The target is a bacterial RidA family protein.

Target sequence: MSAAKIQHLEGNERQKSRAYSPAVITEGGRNVWLAGQTTTTDLDGKDISGKFDEQARTVFALMNRTLERAGASLANLVTMTVFINEARYGDRFVEIRREIFPDGRYPCSALLTISGFARPGILIEIQGVAVL

Starting antibody Fv, numbered sequentially along each chain: VH: QVQLVQSGAEVKKPGASVKVSCKASGYTSPVLLIHWVRQAPGQGLEWMGWIDINSGETNYAQKVQGRVTMTADTSTSTAYMDLRSLRSDDTAVYYCARYDEDWNIGVWGQGTTVTVSS VL: DIVMTQTPLSLSVTPGQPASISCKSSQSSKILQFLMSLYWYLQKPGQPPQLLIYERSKRYSGVPDRFSGSGSGTDFTLKISRVEAEDVGIYYCMQTLQLPLTFGQGTKVEIK

The two are predicted to dock like this:
Amino acid sequence: MSAAKIQHLEGNERQKSRAYSPAVITEGGRNVWLAGQTTTTDLDGKDISGKFDEQARTVFALMNRTLERAGASLANLVTMTVFINEARYGDRFVEIRREIFPDGRYPCSALLTISGFARPGILIEIQGVAVL
Amino acid sequence: QVQLVQSGAEVKKPGASVKVSCKASGYTSPVLLIHWVRQAPGQGLEWMGWIDINSGETNYAQKVQGRVTMTADTSTSTAYMDLRSLRSDDTAVYYCARYDEDWNIGVWGQGTTVTVSS
Amino acid sequence: DIVMTQTPLSLSVTPGQPASISCKSSQSSKILQFLMSLYWYLQKPGQPPQLLIYERSKRYSGVPDRFSGSGSGTDFTLKISRVEAEDVGIYYCMQTLQLPLTFGQGTKVEIK
Repeated sequence: MSAAKIQHLEGNERQKSRAYSPAVITEGGRNVWLAGQTTTTDLDGKDISGKFDEQARTVFALMNRTLERAGASLANLVTMTVFINEARYGDRFVEIRREIFPDGRYPCSALLTISGFARPGILIEIQGVAVL
Repeated sequence: QVQLVQSGAEVKKPGASVKVSCKASGYTSPVLLIHWVRQAPGQGLEWMGWIDINSGETNYAQKVQGRVTMTADTSTSTAYMDLRSLRSDDTAVYYCARYDEDWNIGVWGQGTTVTVSS
Repeated sequence: DIVMTQTPLSLSVTPGQPASISCKSSQSSKILQFLMSLYWYLQKPGQPPQLLIYERSKRYSGVPDRFSGSGSGTDFTLKISRVEAEDVGIYYCMQTLQLPLTFGQGTKVEIK
């Protein structure tokens, strides 16, 4: 078995500023289909309901732990769909995502404001696909 | 009980190859990652790579890329690490390690001593 | 690669006294520092590593409560509230944020 080939198409200036790739080409490997991830508690079990930054960071941490079980990491994420409940969080999410992917190899993305989540206190949900 | 049992000690000359085995027993999973970690005498721990026994997928550390081949026999739940073109600085204890039922890297084999000397 | 730096490299402790071991990450990103998953292992003489602490501060099953882990950012600490003879060995931190998995250089703990 050989590892997947993953190629990020270079984004234009706006796409780079928003920390996503317009496309990611993959060949071979295996797909890891991630369920939508949310949290109202941080990694220490403290309540973070209503705390956007803490939820976004903890969601990424939990996604990375799930990927680790499959032999992968967030570096293998090729696309994500991001749901937030208020449009004002969009720019802040982009700032957080830029730091998660520091080498500029960003996944594809849709970032959507929705009217609500399945449970109270949730501000963000991320679903995605990784390839390894 | 979740266990990893490794093959016995090996003595090799520079330029030879060594193949270490690691048999997994107990808890099974559709993804069964075996990490390989080595420790030179008096030194710390160095990650070499992982193999998923059930799929055969591998990931190698850059330092050993090109000299290591990890393989698996799914029917016996056994992972193998083959290190080629041995050098004296490959002298080490070679460990395999895996995730336990709580998804922590908490299960380690007993270690396999590989000595490379002329 | 993420470099994990332990201090001290050697520690001689009177039985029943506390010990503290530091592990520092080379990760410069504040957000990636937050994502850092940190393990602590004890390697007793002639044995493979055994897991003590996962997720920075959670004790592994069967580990005595005299062991505790803490930390944030780049700085992590393992504390032993009362060192016993069975705690002798080399302690390693390990990160699993990204591959390659990397270990600290180890801290040898001895009884004086």

All structures and binding changes here are computational predictions, not experimental observations.

Round 1 makes the heavy-chain substitution W103F in CDR-H3, where the tryptophan rests against target Arg69. Predicted binding is stronger, and the variant becomes the parent, the design that further substitutions build on. Phe103 keeps the contact, and heavy-chain Tyr99 now reaches Arg69 too. The smaller ring may let both aromatics settle around the arginine.

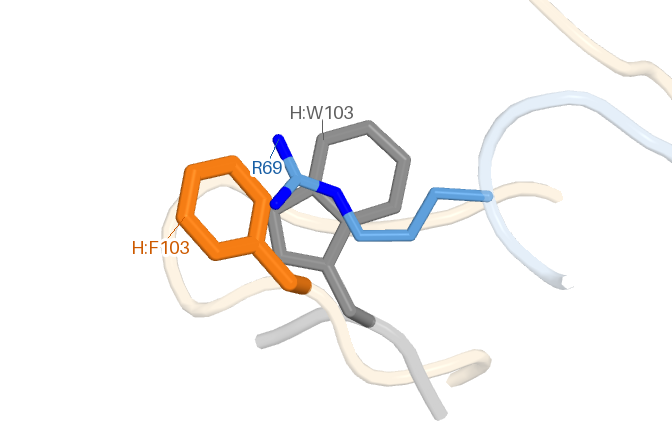
Heavy-chain W103F beside target Arg69, with the old side chain in gray, the new one in orange and the target in blue. These views use one predicted model apiece and draw its polar contacts as dashes; the text counts only contacts that most of the models share.

Round 2 tries light-chain K30P, at a CDR-L1 lysine with no lasting target contact. The model predicts stronger binding, so it stays. Proline makes no steady contact either, leaving the gain unexplained by contacts, though it might stiffen the loop in a useful shape.

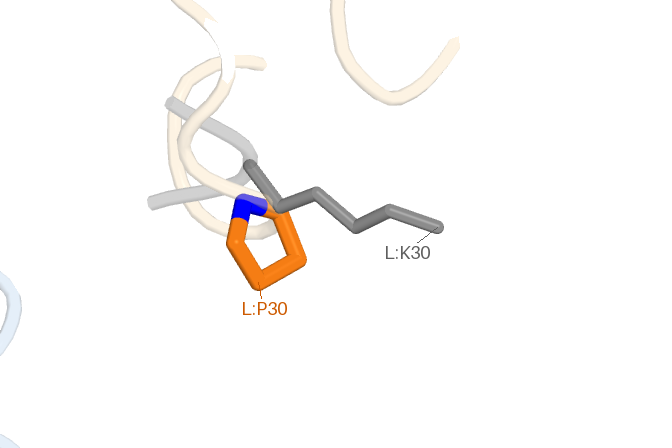
Light-chain K30P, with no target residue near enough to draw.

Round 3 is heavy-chain W50L in CDR-H2, where the tryptophan lies against target Gly71 and Leu132. Predicted binding is much weaker, and Trp50 is retained. The model cannot place this variant on the target with confidence. Possibly leucine is too small to replace the broad indole, either against the target or in supporting nearby loops.

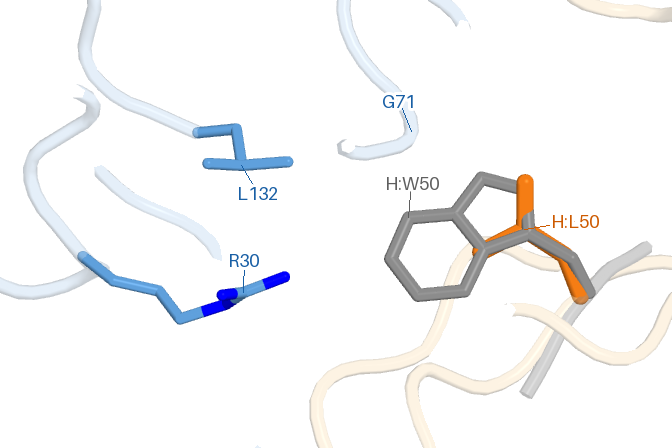
Heavy-chain W50L with target Arg30, Gly71 and Leu132.

Round 4 tests heavy-chain F103E. Phe103 leans on target Arg69 and has a backbone hydrogen bond to target Arg65. Binding is predicted to weaken, so the parent stands. Glutamate keeps both contacts and adds a salt bridge to Arg69, while heavy-chain Tyr99 loses its hydrogen bond to the backbone of target Glu68. The charge pair probably does not repay the loss of the ring and the cost of desolvating a carboxylate.

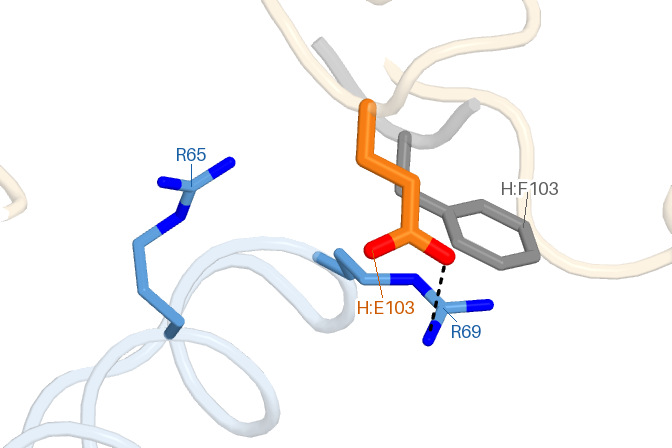
Heavy-chain F103E with target Arg65 and Arg69.

Round 5 combines heavy-chain E57N with light-chain S37R and Q98M. Glu57 in CDR-H2 contacts target Arg30, while Ser37 in CDR-L1 and Gln98 in CDR-L3 only graze target Arg65 and Ser73, respectively. Together they give stronger predicted binding, and all three carry forward.

Asn57 touches target Met1 and Arg30, and Met98 has no stable partner. Arg37 forms a salt bridge with target Glu68 and lies along target Arg65 despite their like charges. Light-chain Glu55 stops packing against Arg65, and heavy-chain Tyr99 loses its bond to the Glu68 backbone. The new salt bridge is a plausible source of the gain, but no substitution is tested alone.

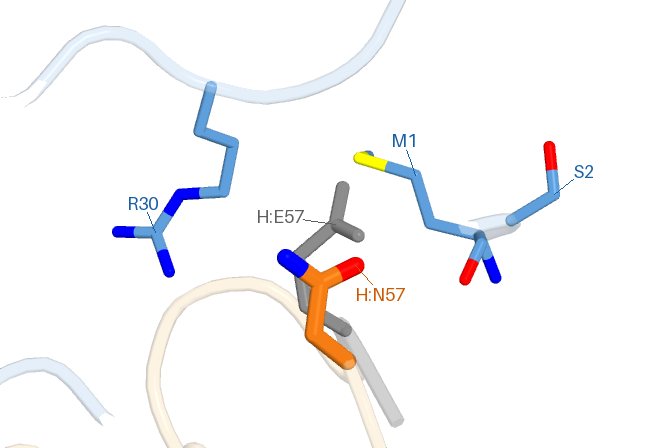
Heavy-chain E57N with target Met1, Ser2 and Arg30.

Round 6 pairs heavy-chain E101D and F103D in CDR-H3. Glu101 has no persistent contact, and Phe103 sits against target Arg69. Predicted binding comes out far weaker, and neither is kept. There is no reliable pose to inspect. Trading the ring for an acid may hurt as in round 4, although E101D could contribute.

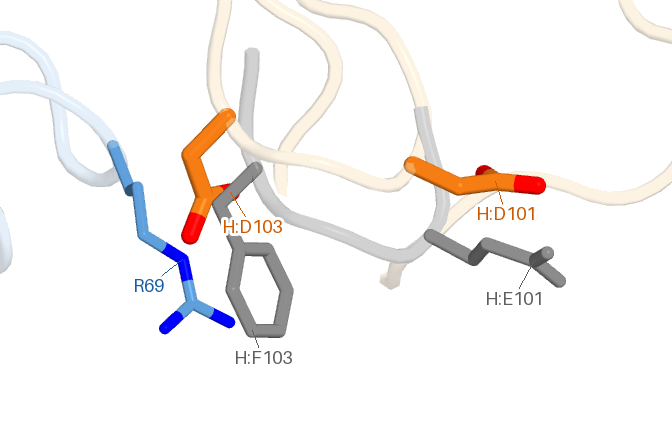
Heavy-chain F103D and E101D with target Arg69.

Round 7 makes light-chain F34A and T96S. Phe34 in CDR-L1 covers target Arg57 and Thr58, and Thr96 in CDR-L3 hydrogen-bonds to target Glu68. The pair is dropped, with much weaker predicted binding. Ala34 still meets Arg57 but not Thr58, and Ser96 only brushes Glu68. A new backbone hydrogen bond between light-chain Ile31 and target Glu99 does not compensate. Threonine's methyl group may help aim its hydroxyl at Glu68.

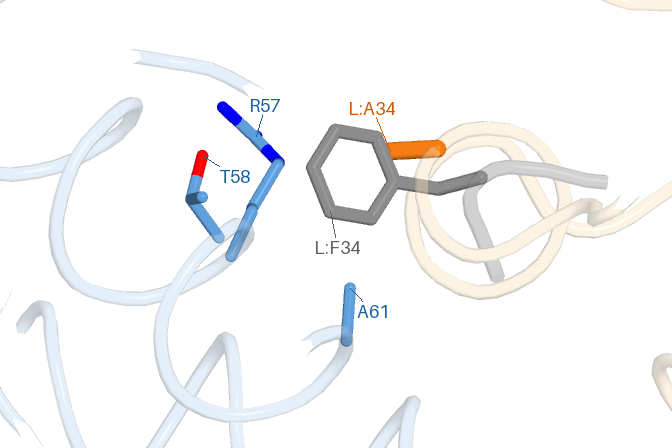
Light-chain F34A with target Arg57, Thr58 and Ala61.

Round 8 takes light-chain F34A alone, again removing the ring from target Arg57 and Thr58. Predicted binding is weaker, and the parent is unchanged. Ala34 just skims target Leu43, and light-chain Lys58 comes near the like-charged target Arg65. In this parent, the ring's packing appears useful. The loss is smaller than in round 7, suggesting that T96S added to the damage there.

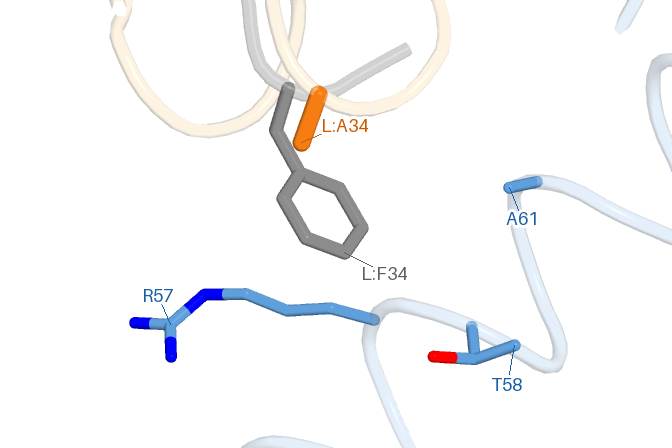
Light-chain F34A alone, with target Arg57, Thr58 and Ala61.

Round 9 brings heavy-chain P30I together with light-chain S57K and P100L. Neither proline, in CDR-H1 and CDR-L3 respectively, steadily touches the target, while Ser57 in CDR-L2 hydrogen-bonds to target Asp44. The prediction is stronger binding, making this the new parent.

Lys57 forms a salt bridge with Asp44, Ile30 grazes target Arg30, and Leu100 has no lasting contact. The pose also shifts. Heavy-chain Val31, Asn57 and Phe103 gain contacts with target Ala70, Ala3 and Glu68, respectively, while heavy-chain Trp50 leaves target Gly71 and heavy-chain Tyr99 leaves Glu68. The charge pair, the repositioning or both could account for the gain.

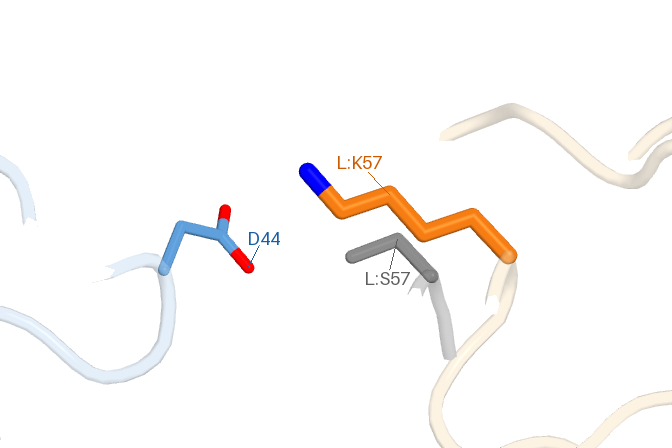
Light-chain S57K with target Asp44.

Round 10 is heavy-chain D102G, at a CDR-H3 aspartate without a steady target partner. Predicted binding is essentially unchanged, and the parent keeps Asp102. Glycine finds no partner either, so this side chain seems to matter little.

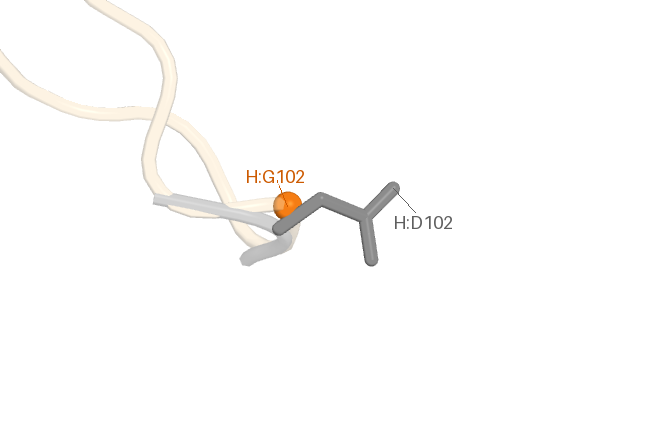
Heavy-chain D102G, with no target residue close enough to show.

Round 11 tests heavy-chain F103D by itself, with the ring now touching target Glu68 and Arg69. Computed binding is weaker, so Phe103 stays. Aspartate contacts Arg69 and forms a salt bridge with it, but loses Glu68. As with glutamate, an acid seems a poor exchange for aromatic packing, perhaps partly because Glu68 is also negative.

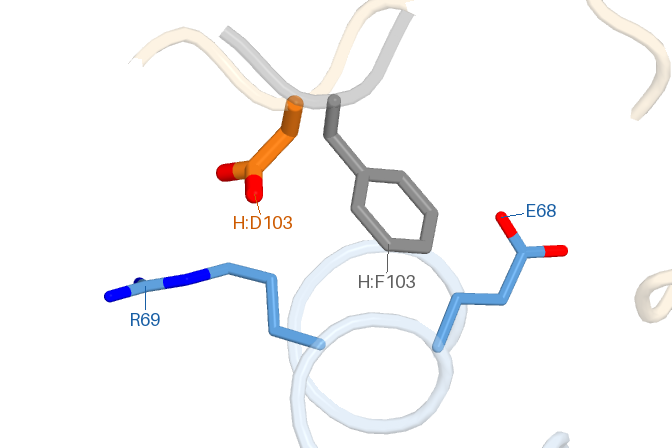
Heavy-chain F103D with target Glu68 and Arg69.

Round 12 makes light-chain F34I and Y60F. Phe34 now spans target Leu43, Arg57, Thr58 and Ala61, whereas Tyr60 in CDR-L2 has no stable contact. Predicted binding strengthens, and both are adopted. Ile34 keeps only Arg57, and the new phenylalanine does not engage the target. Light-chain Ile31 gains target Phe60, while light-chain Leu99 loses target Gly71. Less bulk at 34 may let CDR-L1 seat better in the shifted pose, but the effect of Y60F cannot be separated.

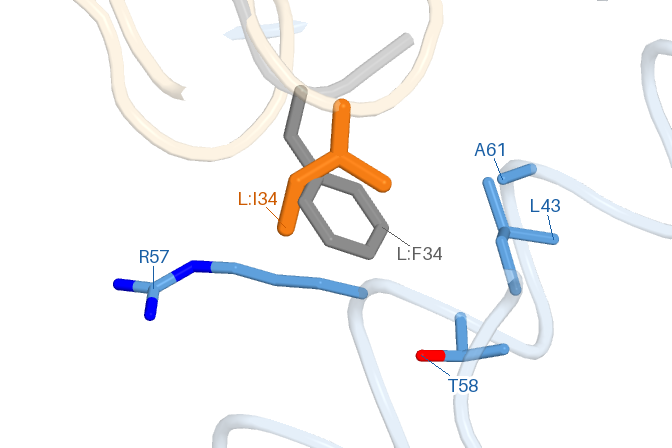
Light-chain F34I with target Leu43, Arg57, Thr58 and Ala61.

Round 13 tries light-chain K58N in CDR-L2, where the lysine has no steady target contact in this parent. Binding is predicted to stay about the same, and Lys58 remains. Asparagine also makes no lasting contact, consistent with a peripheral position.

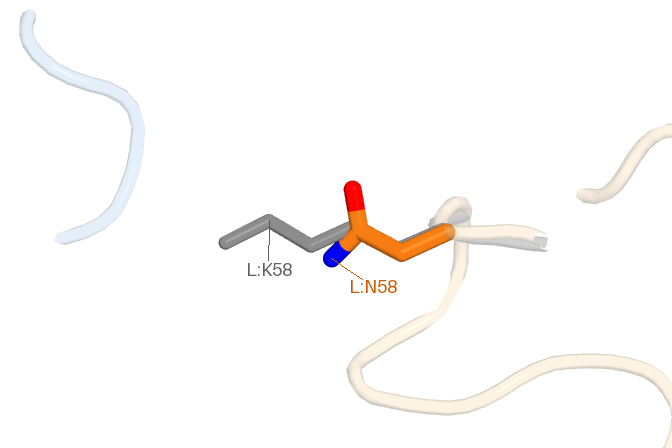
Light-chain K58N, with no target residue within drawing range.

Round 14 makes light-chain I34A, shortening a side chain that rests on target Arg57. Predicted binding is stronger, and Ala34 joins the parent. It only brushes target Leu43, Arg57 and Ala61, so its contacts do not explain the gain. Alanine lost to phenylalanine in round 8, but the surrounding sequence and the pose have since changed. The preferred size here probably depends on that context.

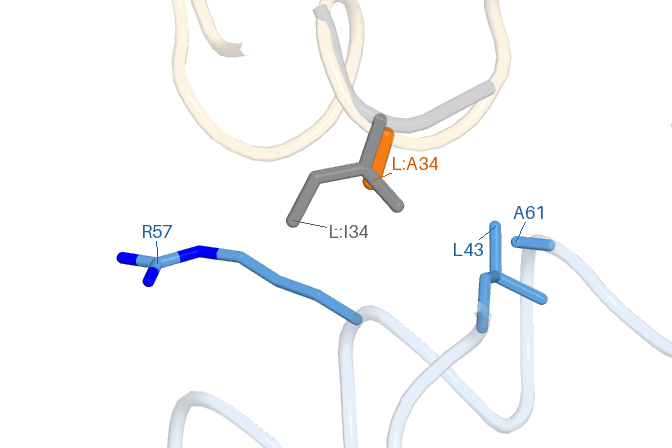
Light-chain I34A with target Leu43, Arg57 and Ala61.

Round 15 combines heavy-chain F103D with light-chain A34F and M98Q. Phe103 contacts target Arg69, Ala34 skims target Leu43, Arg57 and Ala61, and Met98 now lies against target Ser73 and Leu74. The result is far weaker predicted binding, and the parent stands.

Asp103 again pairs with Arg69, Phe34 regains its broad packing, and Gln98 keeps Ser73 but loses Leu74. Light-chain Lys57 and Leu99 add packing with target Asp44 and Gly71, respectively. However, light-chain Ser29 loses a hydrogen bond to target Glu99, light-chain Pro30 leaves target Arg57, and heavy-chain Val31 leaves Gly71. F103D was unfavorable alone and likely contributes, but the share of each substitution is unknown.

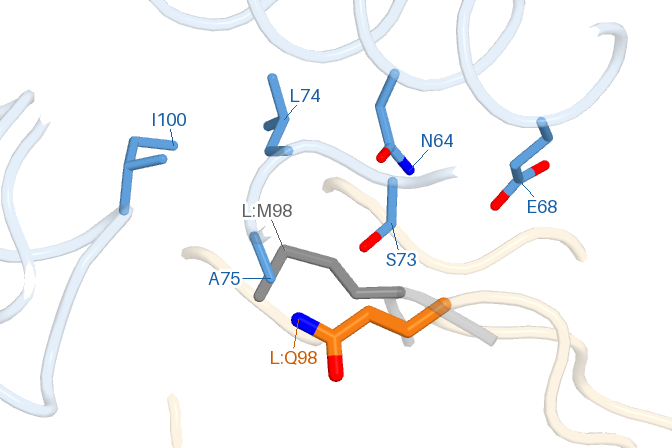
Light-chain M98Q with target Asn64, Glu68, Ser73, Leu74, Ala75 and Ile100.

The best design is the one from round 14, with predicted binding far stronger than at the start. It carries heavy-chain P30I, E57N and W103F, and light-chain K30P, F34A, S37R, S57K, Y60F, Q98M and P100L.

Final sequence: VH: QVQLVQSGAEVKKPGASVKVSCKASGYTSIVLLIHWVRQAPGQGLEWMGWIDINSGNTNYAQKVQGRVTMTADTSTSTAYMDLRSLRSDDTAVYYCARYDEDFNIGVWGQGTTVTVSS VL: DIVMTQTPLSLSVTPGQPASISCKSSQSSPILQALMRLYWYLQKPGQPPQLLIYERKKRFSGVPDRFSGSGSGTDFTLKISRVEAEDVGIYYCMQTLMLLLTFGQGTKVEIK

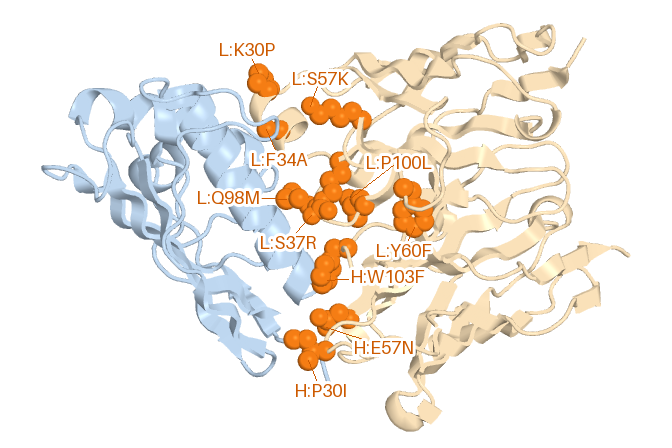
The final complex, with the target pale blue, the binder pale orange and side chains that differ from the start as orange spheres.

Against this target, the predictions favor nonpolar packing along the helices, supported by specific charge pairs. Light-chain Ile31 and Leu35 supply aliphatic side chains for the patch around target Phe60, Ala61, Leu74, Ile96 and Ile100. Beside them, light-chain Pro30 meets target Arg57, and light-chain Ser29 hydrogen-bonds to target Glu99. Heavy-chain Val31 and light-chain Met98 and Leu99 extend the packing over target residues 68 to 74. Among charges, the favored arrangement has light-chain Arg56 and Lys57 facing target Asp44, light-chain Arg37 facing target Glu68, and light-chain Glu55 facing target Arg65.

At heavy-chain 103, the model prefers phenylalanine against target Arg69 and disfavors acids, even when they form a salt bridge. It also argues against leucine in place of heavy-chain Trp50 and, less directly, serine in place of light-chain Thr96, although neither residue is a main contact in the final pose. Light-chain 34 does best small in the final background, but its size is worth retesting whenever the pose moves.